Researcher: A glutamate on one strand of the target, an Ig-like virion protein, puts a negative charge in the site where this nanobody sits. Numbering runs sequentially along each chain, not by an antibody scheme.

Target: MLRSSQRSLAVSLMTKHQKLQNPEESPSSVEVDKATITLKVGETSTITASVLPVGASQEVTFTSSNPPKAKANASGVVEGVAEGTANITVASKGSPSINKVVQVTVEAAD

Starting nanobody: QVQLVETGGGLVQPGGSLRLSCTASGFDGDPYINTWYRQAPGKQRELVAVIILGNGKENYTDSVRGRFTISRDNTKNMVYLQMNSLKPEDTAVYYCNVNKSDSWGQGTQVTVSS

The two are predicted to dock like this:
């Protein structure tokens, strides 16, 4: 219990300093511009995301369920790799359970 | 390419109102995520407001909540920021964006001063 008292005082000082510099809210949702993407092999499409509330960190990750079919980079650019399907999970970096899934269908090239 | 043009800024007294307008062109797909940012001298550009087309969700940074309203006219491809009860700390260059494109307009200056 002595540890928690000293820890509480130290946290209070650090929290006050951080509030003056960079207050951030906890993420509650991820919104995406595209719920589905259809691509031909070799084509790209970009997923854009916004994290709510606005005061939360806007950093997200993009994770493919099937990279041999469709892959995503850190900027949200999705590339069709081979005919098939994949899901791209767009997650708040600090709170990954707050996410949105984009379904991707890759079609054969013309 | 995406082109963004902000208008409607100006000099206003504390407690006053302004309505900013944003014309967006050259974007691909639906204008799903519509944003306003602001940048005060010596500070980083901060996200101020968002409206999500389709579900109608609006959200604001704490310092402007209840005073600013973002809206979109999809038929005119216009995004608006109605700013009421303006304060000196709202002084900044205001920028819009659509789908968080890599493009930026010149912005519109808002100055709140007695």
């Amino acid at each position: 219990m002595l540890r928690s008292s000293q820890r509480s005082l130290a946290v209070s000082l650090m929290t006050k300093h951080q509030k003056l510099q960079n207050p951030e809210e906890s993420p509650s949702s991820v919104e995406v511009d595209k719920a589905t993407i259809t691509l031909k092999v070799g084509e790209t499409s970009t997923i854009t995301a916004s994290v709510l509330p606005v005061g939360a960190s806007q950093e997200v990750t993009f994770t493919s369920s099937n990279p041999p079919k469709a892959k995503a980079n850190a900027s949200g650019v999705v590339e069709g790799v081979a005919e098939g399907t994949a899901n791209i999970t767009v997650a708040s970096k600090g709170s990954p359970s707050i996410n949105k899934v984009v379904q991707v269908t890759v079609e054969a090239a013309d | 390419q995406v082109q963004l043009v902000e208008t409607g800024g100006g000099l206003v007294q504390p407690g006053g109102s302004l309505r900013l307008s944003c014309t967006a062109s050259g974007f691909d797909g639906d204008p799903y995520i519509n944003t306003w940012y602001r940048q005060a001298p010596g500070k980083q550009r901060e996200l101020v407001a968002v409206i999500i087309l389709g579900n109608g969700k609006e959200n604001y940074t704490d310092s402007v909540r209840g005073r600013f309203t973002i809206s979109r006219d999809n038929t005119k491809n216009m995004v608006y920021l109605q700013m009421n009860s303006l304060k000196p700390e709202d002084t900044a260059v205001y920028y819009c964006n659509v789908n968080k494109s890599d493009s930026w307009g010149q912005g519109t200056q808002v100055t709140v001063s007695s």

What surrounds that glutamate?

Modeller: It is the target's Glu31, accompanied by strand residues Val32, Thr48, Ala49, Ser50 and Leu52, and loop residues including Glu25, Asp33, Val54 and Gln58. Nothing here is measured: structures and binding effects are all predictions. Each design makes replacements in the reference, the best nanobody so far.

Researcher: Is the design with Tyr32Phe and Lys57Tyr predicted to be a poorer binder than the starting one?

Modeller: Yes, much poorer. In the reference, Tyr32 in CDR1 rests against the target's Val32 and Asp33, while Lys57 in CDR2 forms a salt bridge with the target's Glu31 and touches its Leu52. The new design has no reliable placement. Losing the charge pair could matter, but so could losing the hydroxyl at 32.

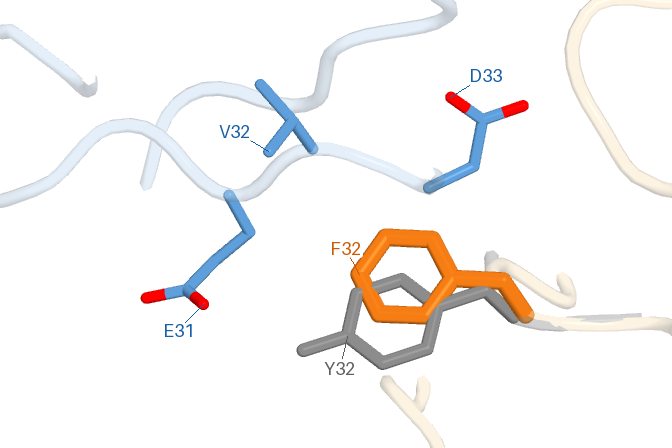
Tyr32Phe overlaid on the reference pose near the target's Glu31, Val32 and Asp33, with the old side chain gray, the new one orange and target residues blue. The close-ups each come from a single predicted structure, whose polar contacts are dashed; the text counts only contacts that most of the models share.

Researcher: How would you classify Tyr32Asp with Lys100Arg: enhancing, reducing or neutral for predicted affinity?

Modeller: Strongly reducing. Lys100 in CDR3 lies against the target's Thr48 and Ser50, hydrogen bonding to its Gln58 and Ala49 backbone. Arginine keeps the charge but has a bulkier tip, and aspartate at 32 brings negative charge toward the target's Asp33. Either might explain why the complex becomes uncertain.

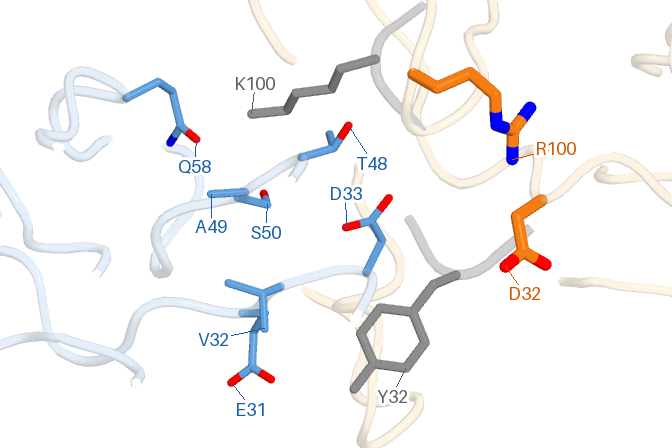
Tyr32Asp and Lys100Arg overlaid on the reference pose near the target's Asp33, Thr48, Ser50 and Gln58.

Researcher: Is Ile33Val with Asn55Asp expected to bind worse than the reference?

Modeller: Yes, far worse. Ile33 in CDR1 contacts the target's Ala49 and Ser50, and Asn55 in CDR2 hydrogen bonds to its Glu31. Valine has less reach, and aspartate lacks the amide donor. No dependable pose emerges, and the two effects can't be separated.

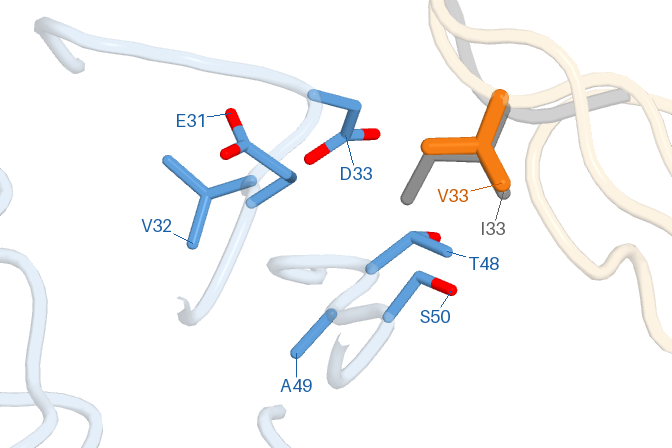
Ile33Val near the target's Ala49 and Ser50.

Researcher: What's the predicted binding outcome of Asn99Gln?

Modeller: A large reduction. Asn99 in CDR3 hydrogen bonds to the target's Thr48 through its own backbone, which glutamine could also do. Yet the docking becomes unclear. The contacts don't explain this, though a longer side chain might disturb the loop.

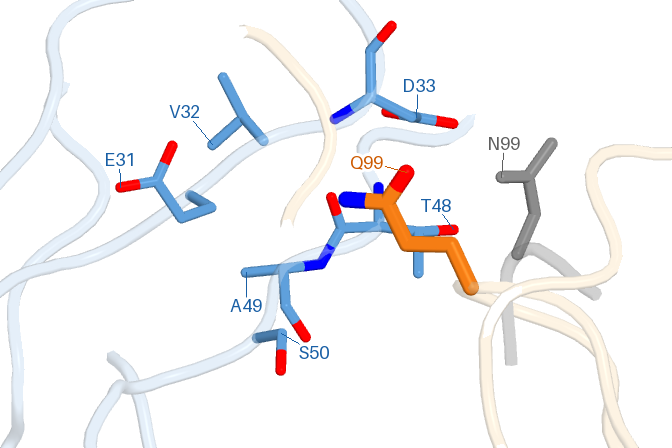
Asn99Gln overlaid on the reference pose near the target's Thr48.

Researcher: Does Ile52Thr make a poorer binder in the model?

Modeller: Yes, a much poorer one. Ile52 in CDR2 leans on the target's Glu31. Threonine keeps the branching but is smaller and polar, and the nanobody no longer settles anywhere convincingly. The lost hydrocarbon surface may be responsible.

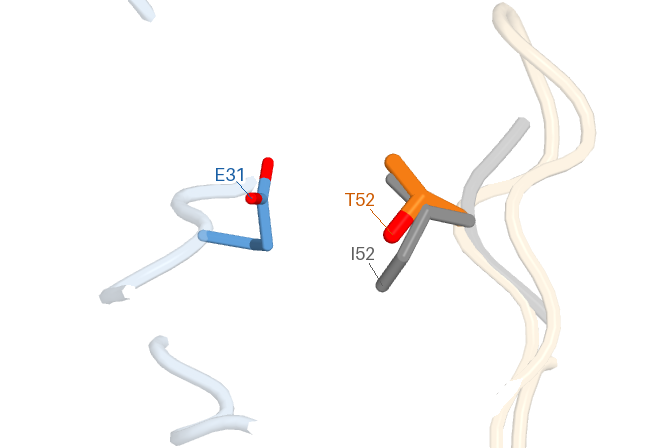
Ile52Thr overlaid on the reference pose beside the target's Glu31.

Researcher: Where does Lys100Gly fall for computed affinity: enhancing, reducing or neutral?

Modeller: Sharply reducing. Glycine removes the side chain that runs past the target's Thr48 and Ser50 toward its Gln58, and it makes the loop more flexible. With no trustworthy pose left, I infer that the lysine helps anchor CDR3.

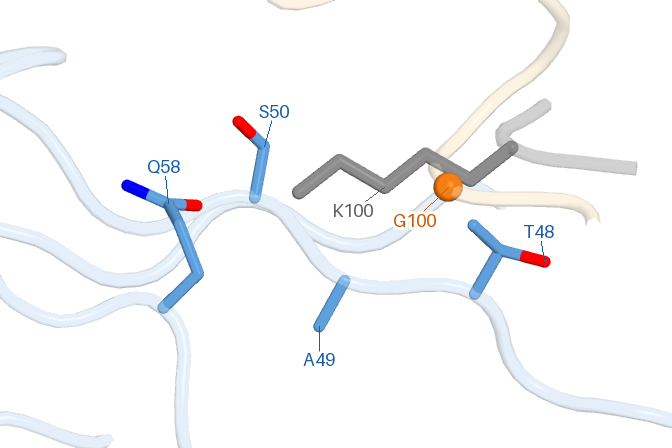
Lys100Gly overlaid on the reference pose near the target's Thr48, Ala49, Ser50 and Gln58.

Researcher: Is Ile33Phe predicted to be worse at binding than the reference?

Modeller: No, it's far better, and it becomes the reference. Isoleucine reaches only the target's Ala49 and Ser50, whereas phenylalanine also covers its Glu31, Val32, Asp33 and Thr48. The broad ring seems to bridge two stretches of the target chain. Elsewhere, the binder's Asn59 gains contact with the target's Leu52, framework Thr61 meets the target's Val54, and the backbone of framework Asp62 hydrogen bonds to the target's Glu25.

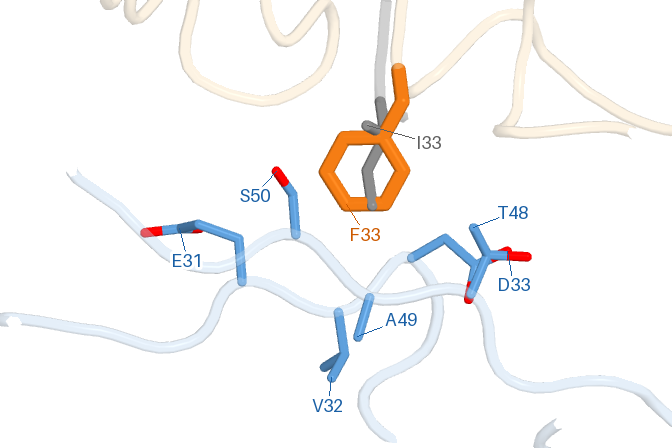
Ile33Phe among the target's Glu31, Val32, Asp33, Thr48, Ala49 and Ser50.

Researcher: What happens to modelled binding with Tyr32Phe and Ile52Leu?

Modeller: It drops steeply. Tyr32 touches the target's Asp33 in this reference, and phenylalanine touches both that residue and the target's Val32. Leucine keeps isoleucine's contact with the target's Glu31, and the binder's Arg65 even gains a salt bridge to the target's Glu25. These contacts don't account for the loss.

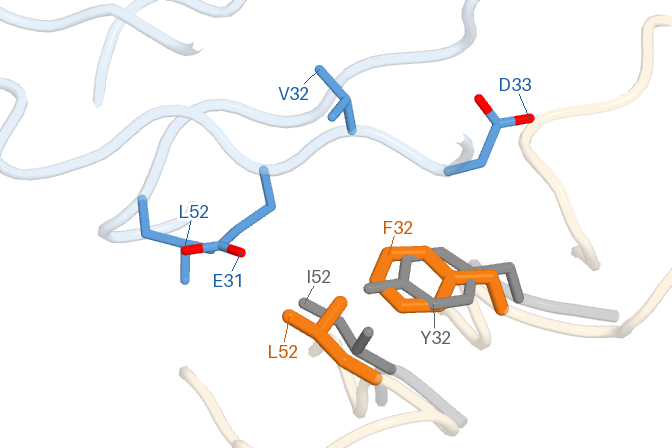
Tyr32Phe and Ile52Leu near the target's Glu31, Val32, Asp33 and Leu52.

Researcher: Is the Tyr32Asn design expected to be a poorer binder?

Modeller: Yes, by a wide margin. Tyrosine lies against the target's Asp33, which the short asparagine only grazes. The binder also loses contacts from Thr61 to the target's Val54, Asp62 to its Glu25, and Lys100 to its Ala49. That suggests tyrosine helps seat the whole nanobody.

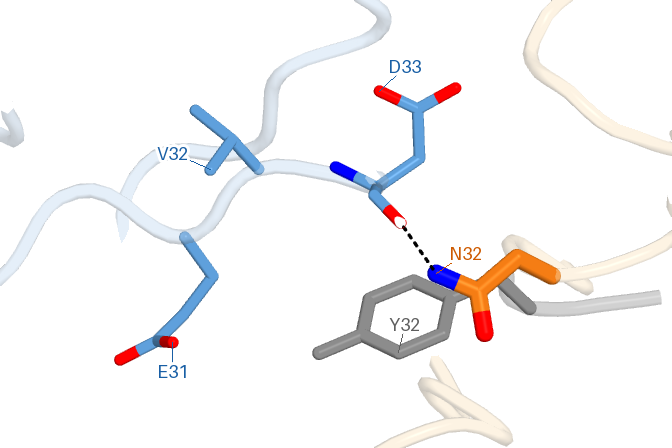
Tyr32Asn near the target's Glu31, Val32 and Asp33.

Researcher: Would you class Ile52His as enhancing, reducing or neutral for predicted affinity?

Modeller: Heavily reducing. A flat, polar ring replaces the branched hydrocarbon against the target's Glu31. Histidine can pair with a carboxylate in principle, but here no clear binding arrangement appears. Its shape may fit poorly.

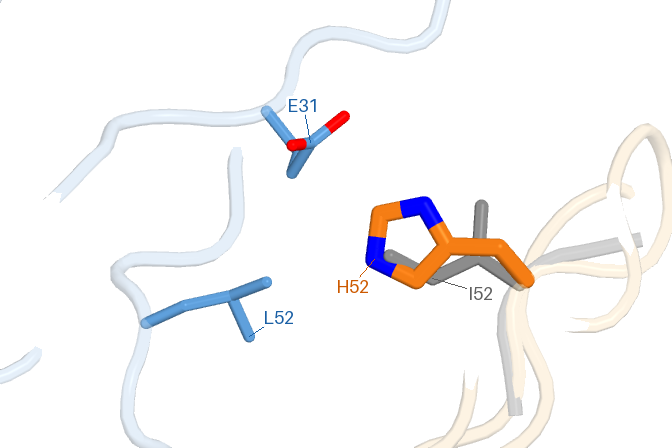
Ile52His overlaid on the reference pose near the target's Glu31 and Leu52.

Researcher: Does Ile52Asn bind worse than the reference in the predictions?

Modeller: Yes, much worse. The nanobody adopts a different pose, in which position 52 leaves the target's Glu31 to touch its Ser50 and hydrogen bond to its Ala49 backbone. The new bond apparently can't make up for the original arrangement.

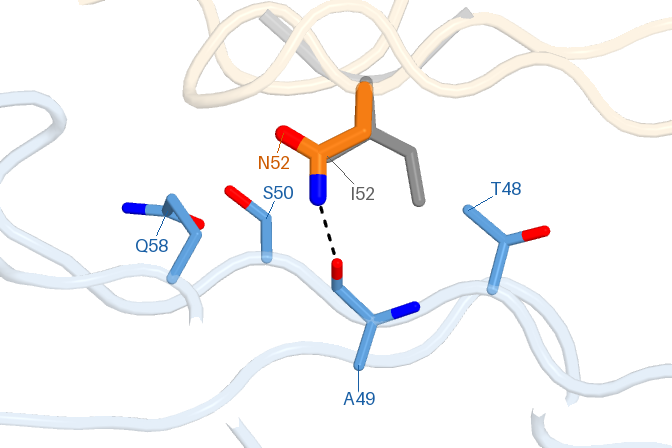
Ile52Asn near the target's Thr48, Ala49, Ser50 and Gln58, with the reference binder overlaid on the new pose.

Researcher: What's the expected outcome of Tyr32Gln with Asn99Tyr?

Modeller: A large reduction in binding. In the reference, Tyr32 contacts the target's Asp33, and Asn99 only brushes its Thr48. The design removes a ring from CDR1 and adds one to CDR3, leaving its placement unresolved. Both positions have been sensitive individually, so either could be responsible.

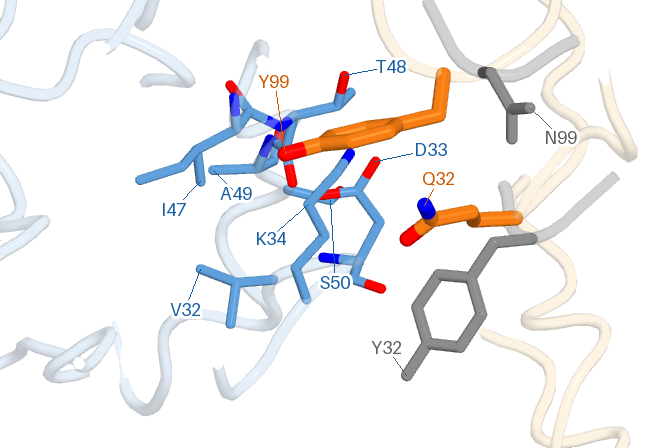
Tyr32Gln and Asn99Tyr overlaid on the reference pose near the target's Val32, Asp33 and Thr48.

Researcher: Is the design with Asp28Thr and Asn55Asp predicted to be a poorer binder?

Modeller: No, it's a better one, and both replacements enter the reference. Position 28 in CDR1 has no lasting target contact before or after. Aspartate at 55 gives up asparagine's hydrogen bond to the target's Glu31, and the binder's Lys100 loses some packing against the target's Ala49. The contacts don't explain the gain, and neither replacement can take the credit alone. That hydrogen bond does appear dispensable here, so Asn55Asp need not be the cause of the loss alongside Ile33Val.

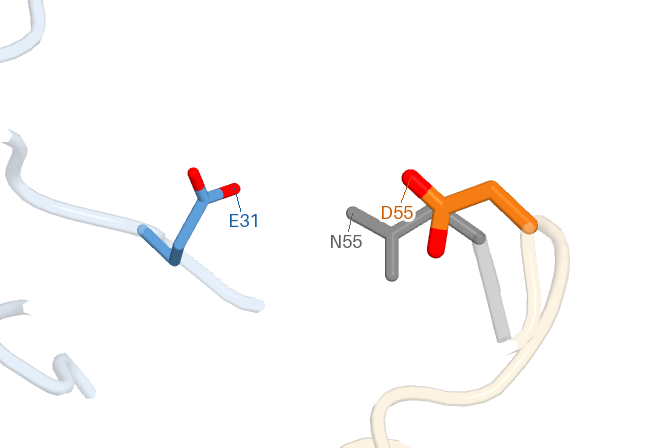
Asn55Asp near the target's Glu31.

Researcher: How do you classify Tyr32Asn with Phe33Ile for modelled affinity?

Modeller: Strongly reducing. Tyr32 now meets the target's Val32 and Asp33, while Phe33 spans its Glu31 to Asp33 and Thr48 to Ser50. Without either ring, the pose is doubtful. This agrees with the earlier single replacements at both positions.

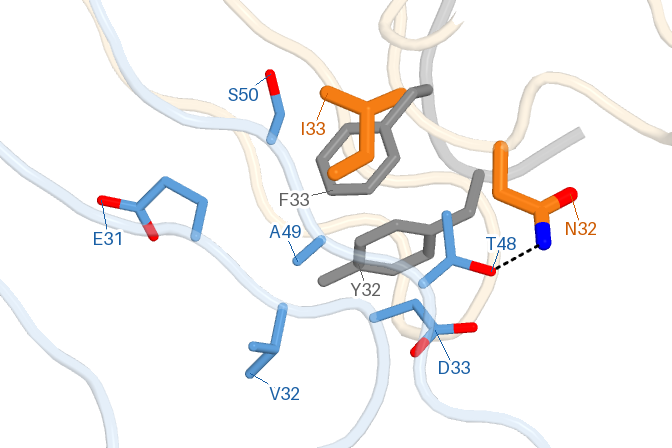
Tyr32Asn and Phe33Ile near the target's Glu31 to Asp33 and Thr48 to Ser50.

Researcher: Is Pro31Ile with Phe33Ile computed to be worse at binding?

Modeller: Yes, far worse, with no credible docking. The binder's Pro31 has no persistent target contact, though proline may stiffen CDR1. Giving up the broad coverage of Phe33 is a likely cause, but a change in loop shape could contribute.

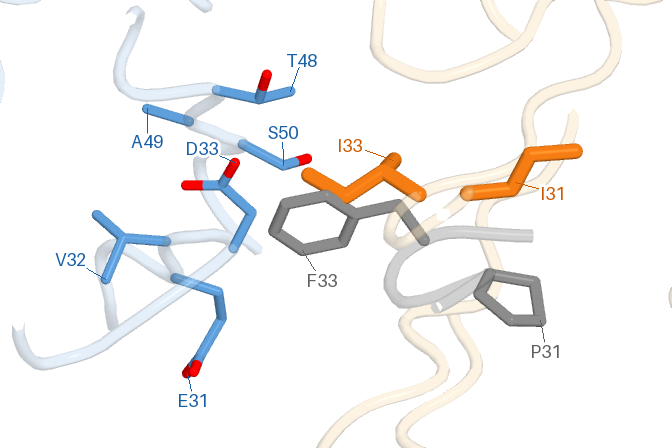
Pro31Ile and Phe33Ile near the target's Glu31 to Asp33 and Thr48 to Ser50.

Researcher: What does the model give for Phe33Ile with Leu53Val?

Modeller: A large reduction in predicted binding, and an uncertain complex. Leu53 in CDR2 makes no consistent contact with the target, whereas Phe33 is central to the interface. The recurring losses with Phe33Ile point toward the missing ring, although Leu53Val isn't assessed alone.

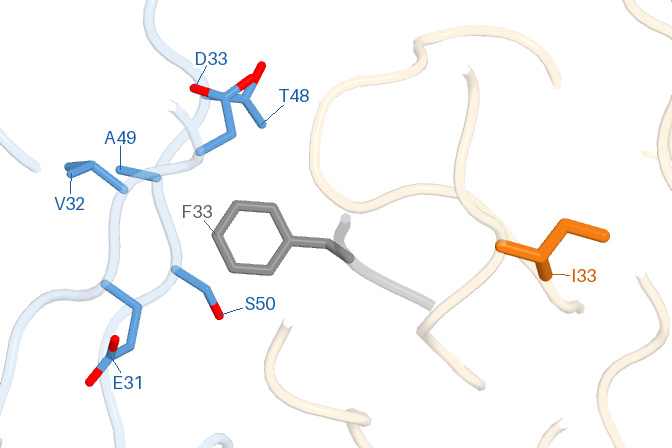
Phe33Ile overlaid on the reference pose near the target's Glu31 to Asp33 and Thr48 to Ser50.

Researcher: Do Tyr32Phe and Ile52Tyr give a poorer predicted binder?

Modeller: Yes, much poorer. Position 32, beside the target's Val32 and Asp33, loses its hydroxyl, while a large ring replaces the isoleucine against the target's Glu31. No well-defined pose results. Crowding at 52 is plausible, but Tyr32Phe always comes with another replacement, so its share stays unknown.

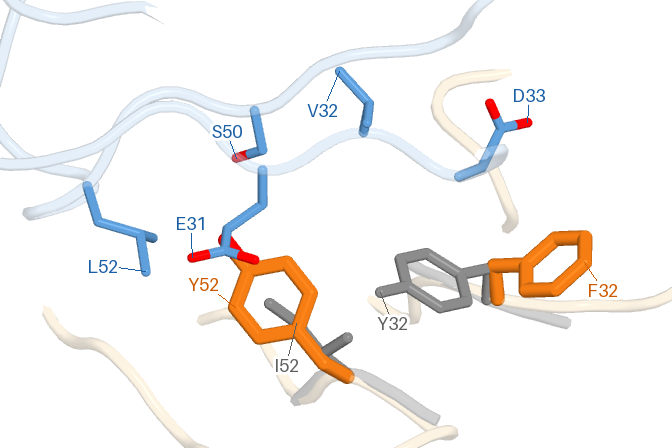
Tyr32Phe and Ile52Tyr overlaid on the reference pose near the target's Glu31, Val32, Asp33, Ser50 and Leu52.

Researcher: Which design is best overall?

Modeller: The one carrying Asp28Thr, Ile33Phe and Asn55Asp. It is predicted to bind far better than the start, with a confidently modelled interface.

Final nanobody: QVQLVETGGGLVQPGGSLRLSCTASGFTGDPYFNTWYRQAPGKQRELVAVIILGDGKENYTDSVRGRFTISRDNTKNMVYLQMNSLKPEDTAVYYCNVNKSDSWGQGTQVTVSS

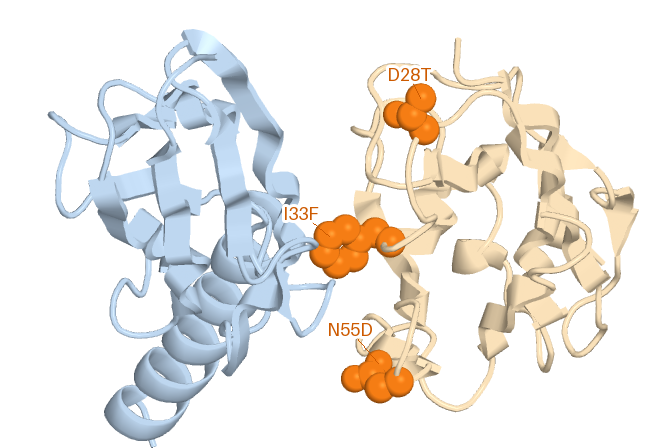
The final complex, with the target pale blue, the binder pale orange and the side chains that differ from the start as orange spheres.

Researcher: What does this target want from a binder?

Modeller: The predictions favor phenylalanine at binder position 33, spread across the target's Glu31 to Asp33 and Thr48 to Ser50, with tyrosine beside it at 32. They favor isoleucine at 52 against the target's Glu31, and lysine at 100, reaching its Ala49 backbone, Ser50 and Gln58. Lys57 supplies a complementary charge to the target's Glu31, though its role is never isolated.

The binder's Leu47, Val50, Asn59 and Thr61 gather around the target's Val54, with Asn59 hydrogen bonding to its backbone. The binder's Asp62 makes a backbone hydrogen bond to the target's Glu25 despite their like charges. None of these positions is varied, so their preferences remain open. Thr28 and Asp55 are favored as a pair, without steady target contacts.

The predictions argue against smaller aliphatic side chains at 33, short polar ones at 32, polar or bulky ones at 52, lengthening Asn99, and stripping away the Lys100 side chain. They also show that an added hydrogen bond or salt bridge is no guarantee of better modelled binding.